Interviewer: The target is a glycoside hydrolase from Cytophagales, and the binder is an antibody Fv.

Target sequence: MARTYTGTPYRSGGTSTSGIDCSGLLYAAFNTVGLQMPRISWQQSEIGYEVEVDKVRPGDLLFFVPDKGKAGYISHTGIVTEVRSRADIRFIHASSSRGVREDNLFTDYFKGRFVKAVRPF

Starting design: VH: QVQLVQSGAEVKKPGASVKVSCKASGYTFTSHIINWVRQAPGQGLEWMGWIRIFSGDTNYAQKVQGRVTMTADTSTSTAYMDLRSLRSDDTAVYYCAREGDRGEIPGYDVWGQGTTVTVSS VL: DIVMTQTPLSLSVTPGQPASISCKSSQSLLYEGRFSLLYWYLQKPGQPPQLLIYKASTRFSGVPDRFSGSGSGTDFTLKISRVEAEDVGIYYCMQNKNNLDTFGQGTKVEIK

In silico complex, binder last:
């Protein structure tokens, strides 16, 4: 479901194929299948239950902070689309520079910013 | 319940190495940082470093840089602190401490029971 | 490194009376204008430290309301409104702003 938004431009506060942001992508994808999802990223991080990365599956949510240090706040989210290996977990998200796209959790950028994985339902 | 359980006391000679283990249970191990803190007899707390379990990223106190390695085994939910080239002033109680949810930044909310390391000739 | 300086280093308090501990940092602990990355821990005799206060003034879950933290930037205070026997121990402030965490020297609180 989230893959239908691939290539959609980033738009703060958006939830449509004409413009979408990271928490809006989660909101749109899950509400499309009848699952209630909060609109705001930190609220999304508190739904369901936390899962270990080695037990992540498609549909699980990933949460990130803006920077690699200890200080931060949840500012970015994505939906796991594919678990290819222990070092290659693909997720779809709304990139502020590139719109909706899939990336690997284990790249240096996302790996250093990762907070937790959550199973929403 | 959330727990950190450390390995038992060690007696070492100068020049040896020690590896302290810290087994986590009751929470999502990969979602947290583990800090290592030591306390020499009659002294205050001294931070040694941290490891972000998910990424393996570490940061070490200057005083122990080059002599310490912090690692984790996610399959056993165990963090390790390896201190090499031991000196008598490394005699201390060594604690592991979990850093709470990165998005809330609550500090070290769970501590292990401590591991006494004695370095004597 | 950010230096954390506690005063006093030792405090003897009559039961039921207030106590106050100061912690000063060599650099501002204010994170992006939002909150200060300042923490208070208590180490009771024979125990590991336990978290009392985070973000300078937020009590950790289960911490009695007689403990309060205040301050911002570089100057911080921990207050115990009425000291009880179970509050005996060494109090430490800590910062984690620069990813190289540091503790104050500790303040020993005793009942007289």
């Amino acid at each position: 479901m989230a893959r239908t938004y691939t290539g959609t431009p980033y738009r703060s506060g958006g939830t449509s194929t004409s413009g979408i942001d990271c928490s809006g992508l989660l909101y749109a994808a899950f509400n499309t299948v009848g699952l209630q999802m909060p609109r705001i990223s930190w609220q999304q991080s508190e739904i369901g239950y936390e899962v270990e990365v080695d037990k992540v599956r498609p549909g699980d949510l990933l949460f990130f902070v803006p920077d690699k240090g200890k200080a931060g706040y949840i500012s970015h989210t994505g939906i796991v689309t594919e678990v290819r290996s222990r070092a290659d977990i693909r997720f779809i998200h709304a990139s502020s520079s590139r719109g909706v796209r899939e990336d690997n959790l284990f790249t240096d950028y996302f790996k250093g910013r990762f907070v937790k994985a959550v199973r929403p339902f | 319940q959330v727990q950190l359980v450390q390995s038992g006391a060690e007696v070492k000679k100068p020049g040896a190495s020690v590896k302290v283990s810290c087994k986590a249970s009751g929470y999502t191990f990969t979602s947290h940082i583990i800090n290592w803190v030591r306390q020499a007899p009659g002294q205050g707390l001294e931070w040694m470093g941290w490891i972000r379990i998910f990424s393996g990223d570490t940061n070490y106190a200057q005083k122990v840089q080059g002599r310490v390695t912090m690692t984790a085994d996610t399959s056993t939910s165990t963090a390790y602190m390896d201190l090499r080239s031991l000196r008598s002033d490394d005699t201390a109680v060594y604690y592991c401490a979990r850093e709470g949810d990165r998005g809330e930044i609550p500090g070290y909310d769970v501590w292990g029971q401590g591991t006494t390391v004695t370095v004597s000739s | 490194d950010i230096v954390m300086t506690q005063t006093p280093l030792s405090l003897s308090v009559t039961p039921g009376q207030p106590a106050s501990i100061s912690c000063k940092s060599s650099q501002s602990l204010l994170y992006e204008g939002r909150f200060s990355l300042l923490y208070w821990y208590l180490q009771k005799p024979g125990q590991p430290p336990q978290l009392l206060i985070y973000k300078a003034s937020t009590r950790f879950s289960g911490v009695p309301d007689r403990f309060s933290g205040s301050g911002s930037g570089t100057d911080f205070t921990l207050k115990i409104s009425r000291v009880e026997a179970e509050d005996v121990g060494i109090y430490y402030c800590m910062q984690n702003k620069n990813n190289l965490d540091t503790f104050g020297q500790g303040t020993k609180v005793e009942i007289k």

What is the site like?

Designer: It combines a lysine-bearing loop, a hydrophobic patch and exposed glutamates. The structures, and whether a replacement helps, hurts or preserves binding, are computed rather than measured. Numbering is sequential along each chain, and binder residues are marked VH or VL.

Interviewer: True or false: VH S31G, S55Y and R102T with VL L37Y would outperform the starting design.

Designer: False, predicted binding is far worse. Originally, VH R102 hydrogen-bonds to the target backbone at D67 to G69 and G112 to F114, VH S31 bonds to target E50, and VH S55 rests against target K111. The variant has no reliable placement. Losing the arginine is a plausible cause, though it isn't isolated.

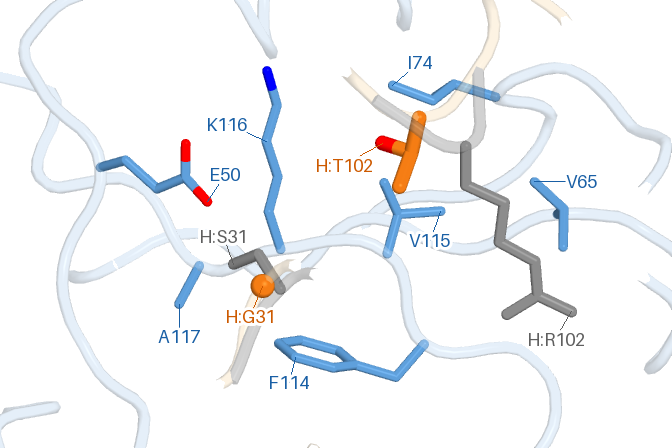
VH R102T and S31G are overlaid on the earlier pose, with old side chains gray, new ones orange and target residues, including E50, V65 and F114, blue. Each close-up shows one of several predicted models, with close polar atoms joined by dashes; the text counts only contacts that most of the models share.

Interviewer: What would you expect VH F54N with R102S to do to binding?

Designer: Probably weaken it. VH F54 sits against target V53, L105, F106, K111 and F114, a largely greasy surface that should suit asparagine poorly. With the arginine also gone, no clear binding arrangement emerges.

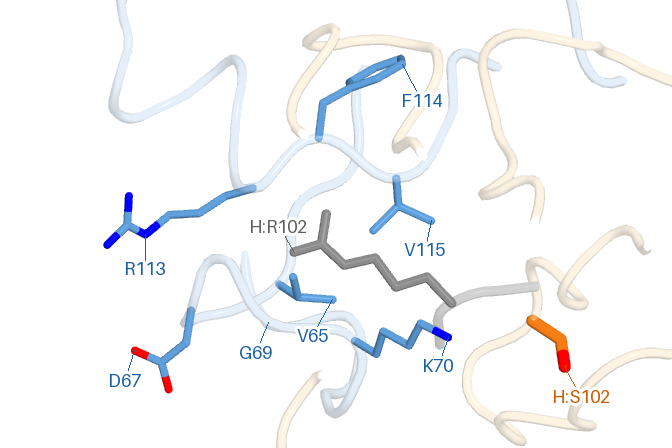
VH R102S is overlaid on the earlier pose near target D67, G69 and F114.

Interviewer: Is VH S31T with R102M worse at binding than the running best?

Designer: Yes, far worse in the prediction, and its position is uncertain. Methionine is long, but its side chain cannot donate arginine's hydrogen bonds, which suggests that reach alone is insufficient.

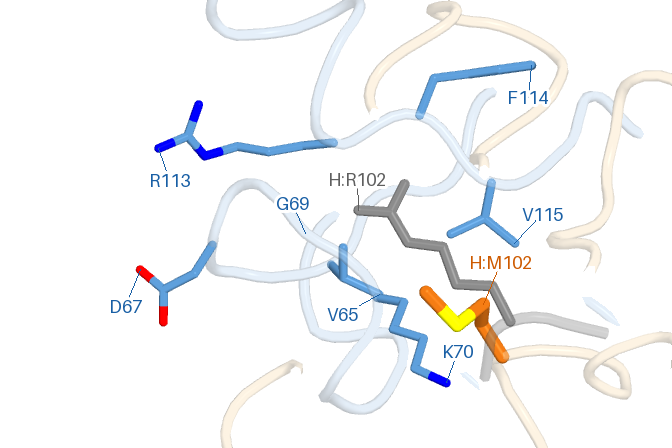
VH R102M is shown with target V65, D67 and R113.

Interviewer: Would I regret ordering VH R102K and G103S with VL R34Y and N96S?

Designer: Not really; predicted binding is about the same. VH K102 still contacts target V65 and V115, and bonds to the backbone of target K70. Meanwhile, VH R52 takes over backbone bonds to target G112 and F114, perhaps compensating for the lost arginine. The starting design stays the running best.

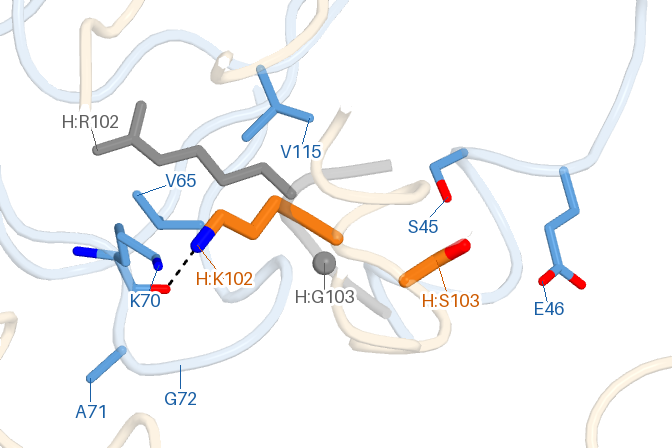
VH R102K and G103S are shown with target E46, V65, K70 and V115.

Interviewer: True or false: VH S55A with G103T would outperform the running best.

Designer: False, it is expected to underperform. VH S55 contacts target K111, while VH G103 skims target G72 to I74. Without a dependable placement for the variant, the contacts can't tell us which replacement hurts.

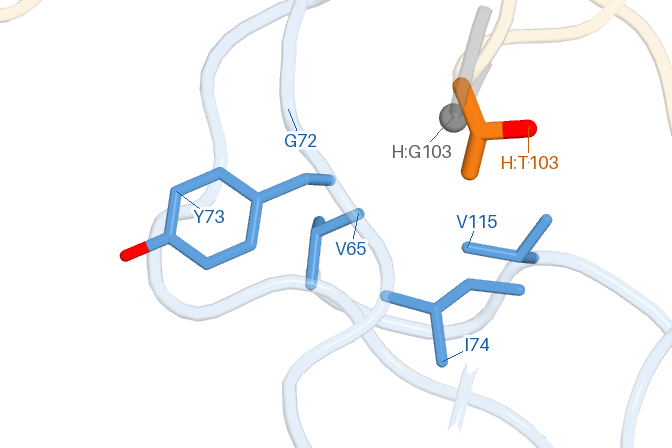
VH G103T is shown with target G72, Y73 and I74.

Interviewer: What should VH I33D do to binding, if anything?

Designer: Probably nothing. VH I33 lies against target K70, and the aspartate only grazes that lysine, forming no salt bridge despite the opposite charge. New backbone bonds from VH R52 to target K68 and G112 may offset the lost packing. It isn't kept.

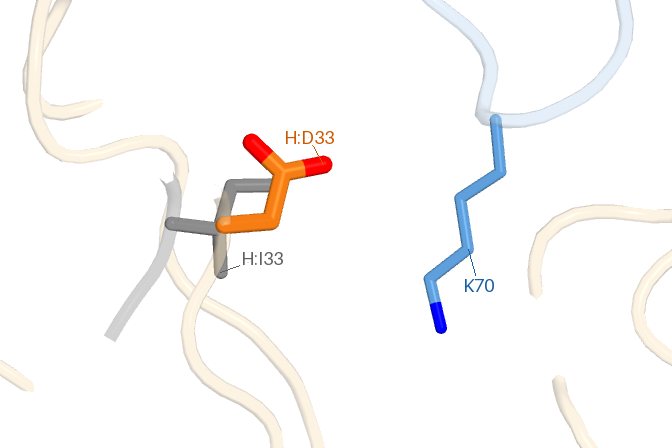
VH I33D is shown with target K70.

Interviewer: Does VH S31R bind worse than the running best?

Designer: No, it is predicted to bind better, and it carries forward. In this CDR-H1 position, serine's hydrogen bond to target E50 becomes a salt bridge, and the longer side chain lies along target E50 and K116. Reach and complementary charge probably both help.

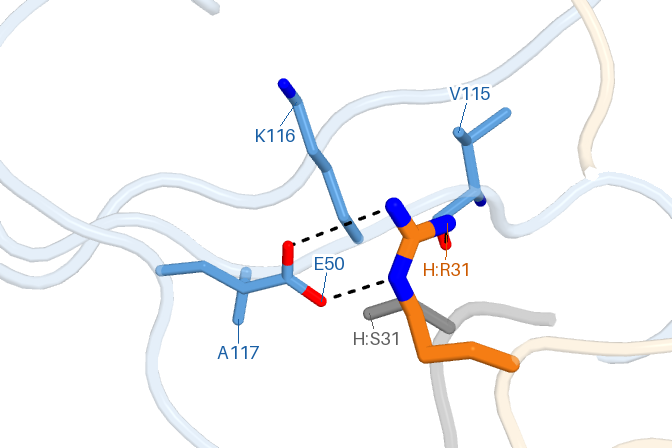
VH S31R is shown with target E50, V115 and K116.

Interviewer: Is VH T30S with R31S an order I'd regret?

Designer: Probably; computed binding gets worse. VH S30 and S31 hydrogen-bond to target E52 and E50 respectively, but these neutral contacts apparently cannot make up for the salt bridge and packing. VH R31 stays.

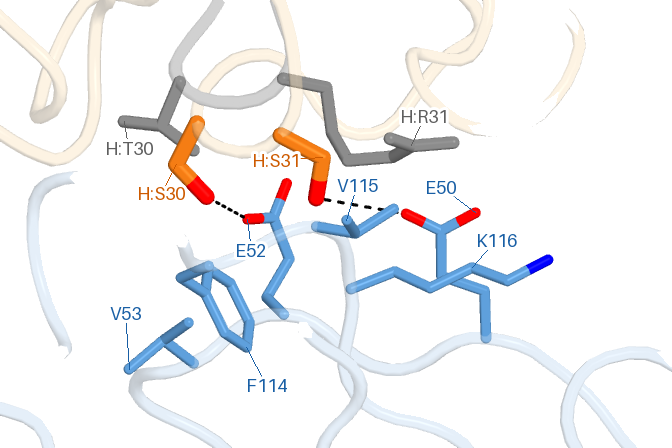
VH T30S and R31S are shown with target E50, E52 and K116.

Interviewer: True or false: VH R52N with E104K would beat the running best.

Designer: True, modelled binding improves, and both are kept. VH N52 gives up the arginine's backbone bonds to target K68 and G69. In CDR-H3, VH E104 has no steady partner, whereas lysine forms a salt bridge with target E46. That pairing is an appealing explanation, but this round doesn't separate the two replacements.

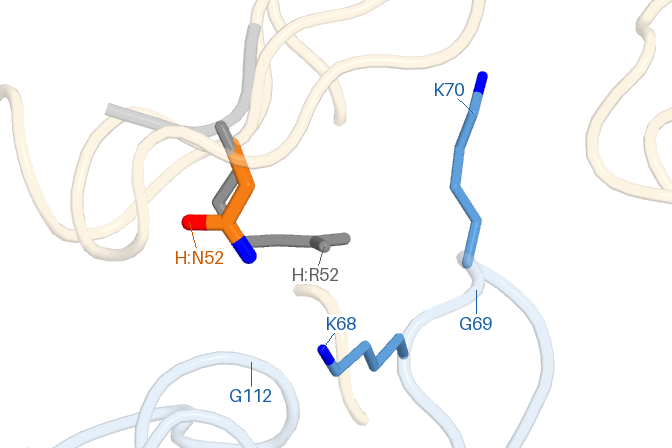
VH R52N is shown with target K68, G69 and G112.

Interviewer: How would you expect VH I33Q with F54V to affect binding?

Designer: It probably weakens it greatly. VH Q33 loses the contact with target K70. VH V54 still reaches target F106 and F114, but no longer V53, L105 or K111, so valine may be too small to cover the patch.

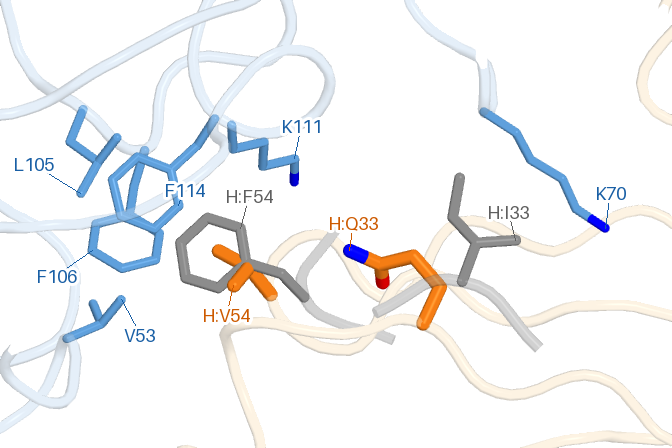
VH I33Q and F54V are shown with target K70, F106 and F114.

Interviewer: Is VH F54L, S55A and P106F with VL R34G worse than the running best?

Designer: Yes, predicted binding is far worse. VH L54 retains only target F114, and VL G34 loses target Y73. VH A55 still meets target K111, while VH F106, like the proline, finds no steady partner. Thinner packing in two places may explain the drop.

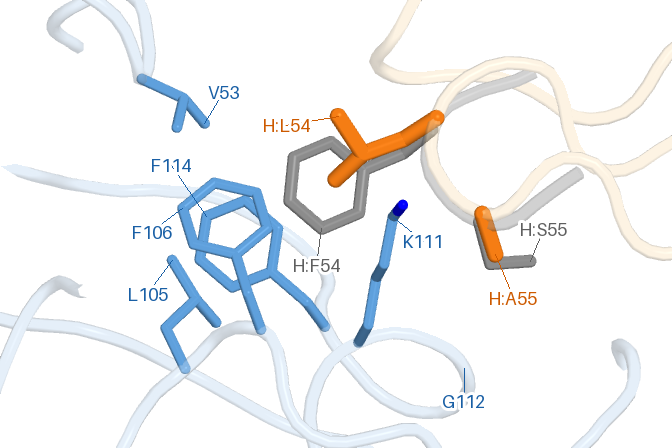
VH F54L and S55A are shown with target F106, K111 and F114.

Interviewer: Would I regret ordering VH I33R with K104L?

Designer: Not really; expected binding is essentially unchanged. VH R33 gains backbone bonds to target K68 and G69, but VH N35, W50 and E99 lose contacts with target K70, and VH L104 gives up the salt bridge to target E46. Gains and losses may cancel, and neither replacement is kept.

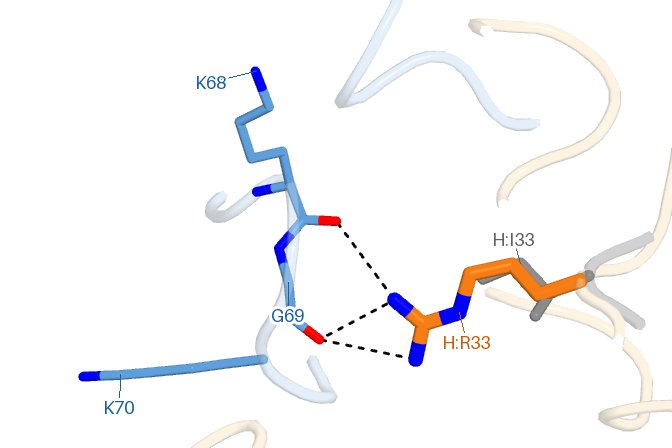
VH I33R is shown with target K68, G69 and K70.

Interviewer: True or false: VH F54M, S55L and R102Y with VL Y31L would outperform the running best.

Designer: False, it is predicted to fall far short, with no trustworthy placement. It changes the residues covering the hydrophobic patch, the backbone-binding arginine and the VL tyrosine against target A71 and G72, so the blame can't be apportioned.

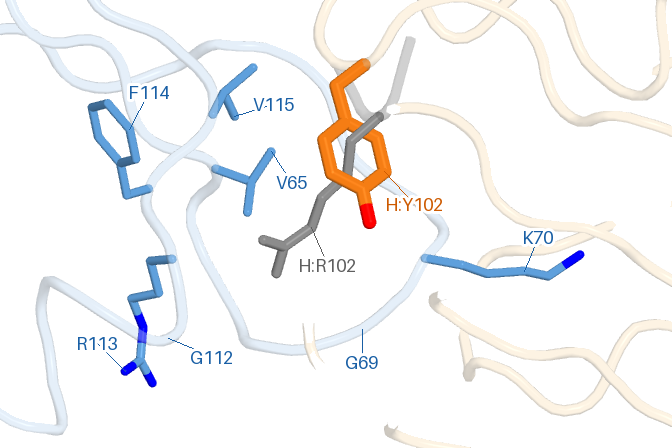
VH R102Y is shown with target G69, G112 and F114.

Interviewer: What do you expect from VH F54L alone?

Designer: Probably weaker binding. Leucine keeps target F114 but loses target V53, L105, F106 and K111. This isolates the CDR-H2 position and suggests that the broad aromatic ring covers the patch better. The running best stands.

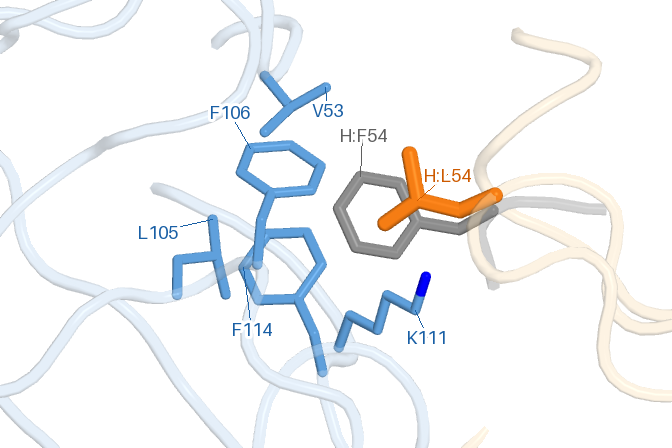
VH F54L is shown with target V53, L105, F106 and F114.

Interviewer: Is VH F54L, G103V and Y108M with VL N96T worse than the running best?

Designer: No, it is predicted to be better, and all four carry forward. VH L54 contacts target F106 and F114. VH V103 nestles against target Y73, I74 and V115, where glycine offers little contact. VH M108 loses the tyrosine's faint touch on target K70, while VL T96 stays marginal. Since leucine alone hurts, the gain presumably depends on its companions. Valine's hydrophobic packing is the likeliest contributor, though no round isolates it.

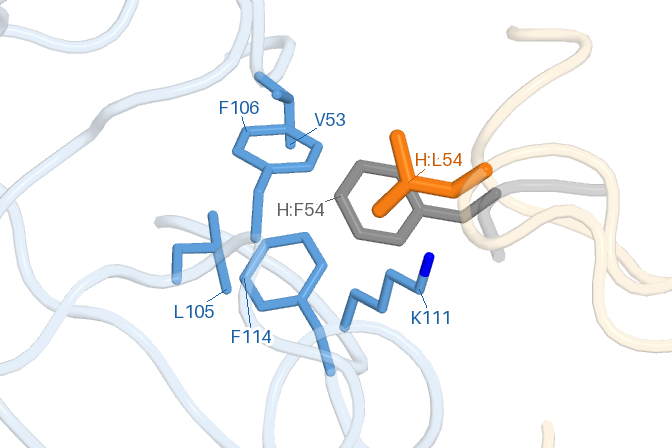
VH F54L is shown with target F106, K111 and F114.

Interviewer: Which design is best overall?

Designer: That one, with far better predicted binding than the start and a confidently modelled interface. It carries VH S31R, R52N, F54L, G103V, E104K and Y108M, plus VL N96T.

Final design: VH: QVQLVQSGAEVKKPGASVKVSCKASGYTFTRHIINWVRQAPGQGLEWMGWINILSGDTNYAQKVQGRVTMTADTSTSTAYMDLRSLRSDDTAVYYCAREGDRVKIPGMDVWGQGTTVTVSS VL: DIVMTQTPLSLSVTPGQPASISCKSSQSLLYEGRFSLLYWYLQKPGQPPQLLIYKASTRFSGVPDRFSGSGSGTDFTLKISRVEAEDVGIYYCMQTKNNLDTFGQGTKVEIK

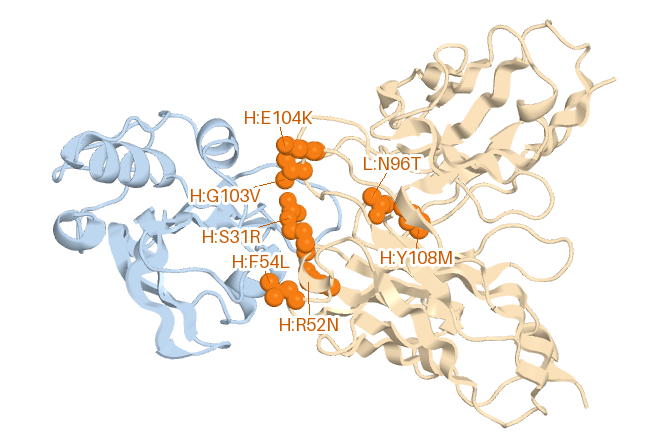
The final complex shows the target in pale blue and the binder in pale orange, with side chains that differ from the start as orange spheres.

Interviewer: What does this target want from a binder?

Designer: The predictions favor a long, positive hydrogen-bond donor at VH 102, facing the target backbone: arginine, or possibly lysine, which ties in one combination. They favor arginine at VH 31 against target E50 and, less certainly, lysine at VH 104 against target E46. Target K70 sits among VH I33, N35 and W50, with salt bridges to VH E99 and VL D101, although VH 33 tolerates some change.

For packing, they favor a hydrophobic side chain at VH 54, where phenylalanine beats leucine in the direct comparison. Valine at VH 103 belongs to a winning combination, whereas variants with polar serine or threonine there tie or lose. VL Y31 and R34 cover the target's G72 and Y73 stretch.

The predictions argue against uncharged side chains at VH 102, though these always come with other replacements, against returning VH 31 to serine, and against shrinking VH 54 without adding hydrophobic packing elsewhere.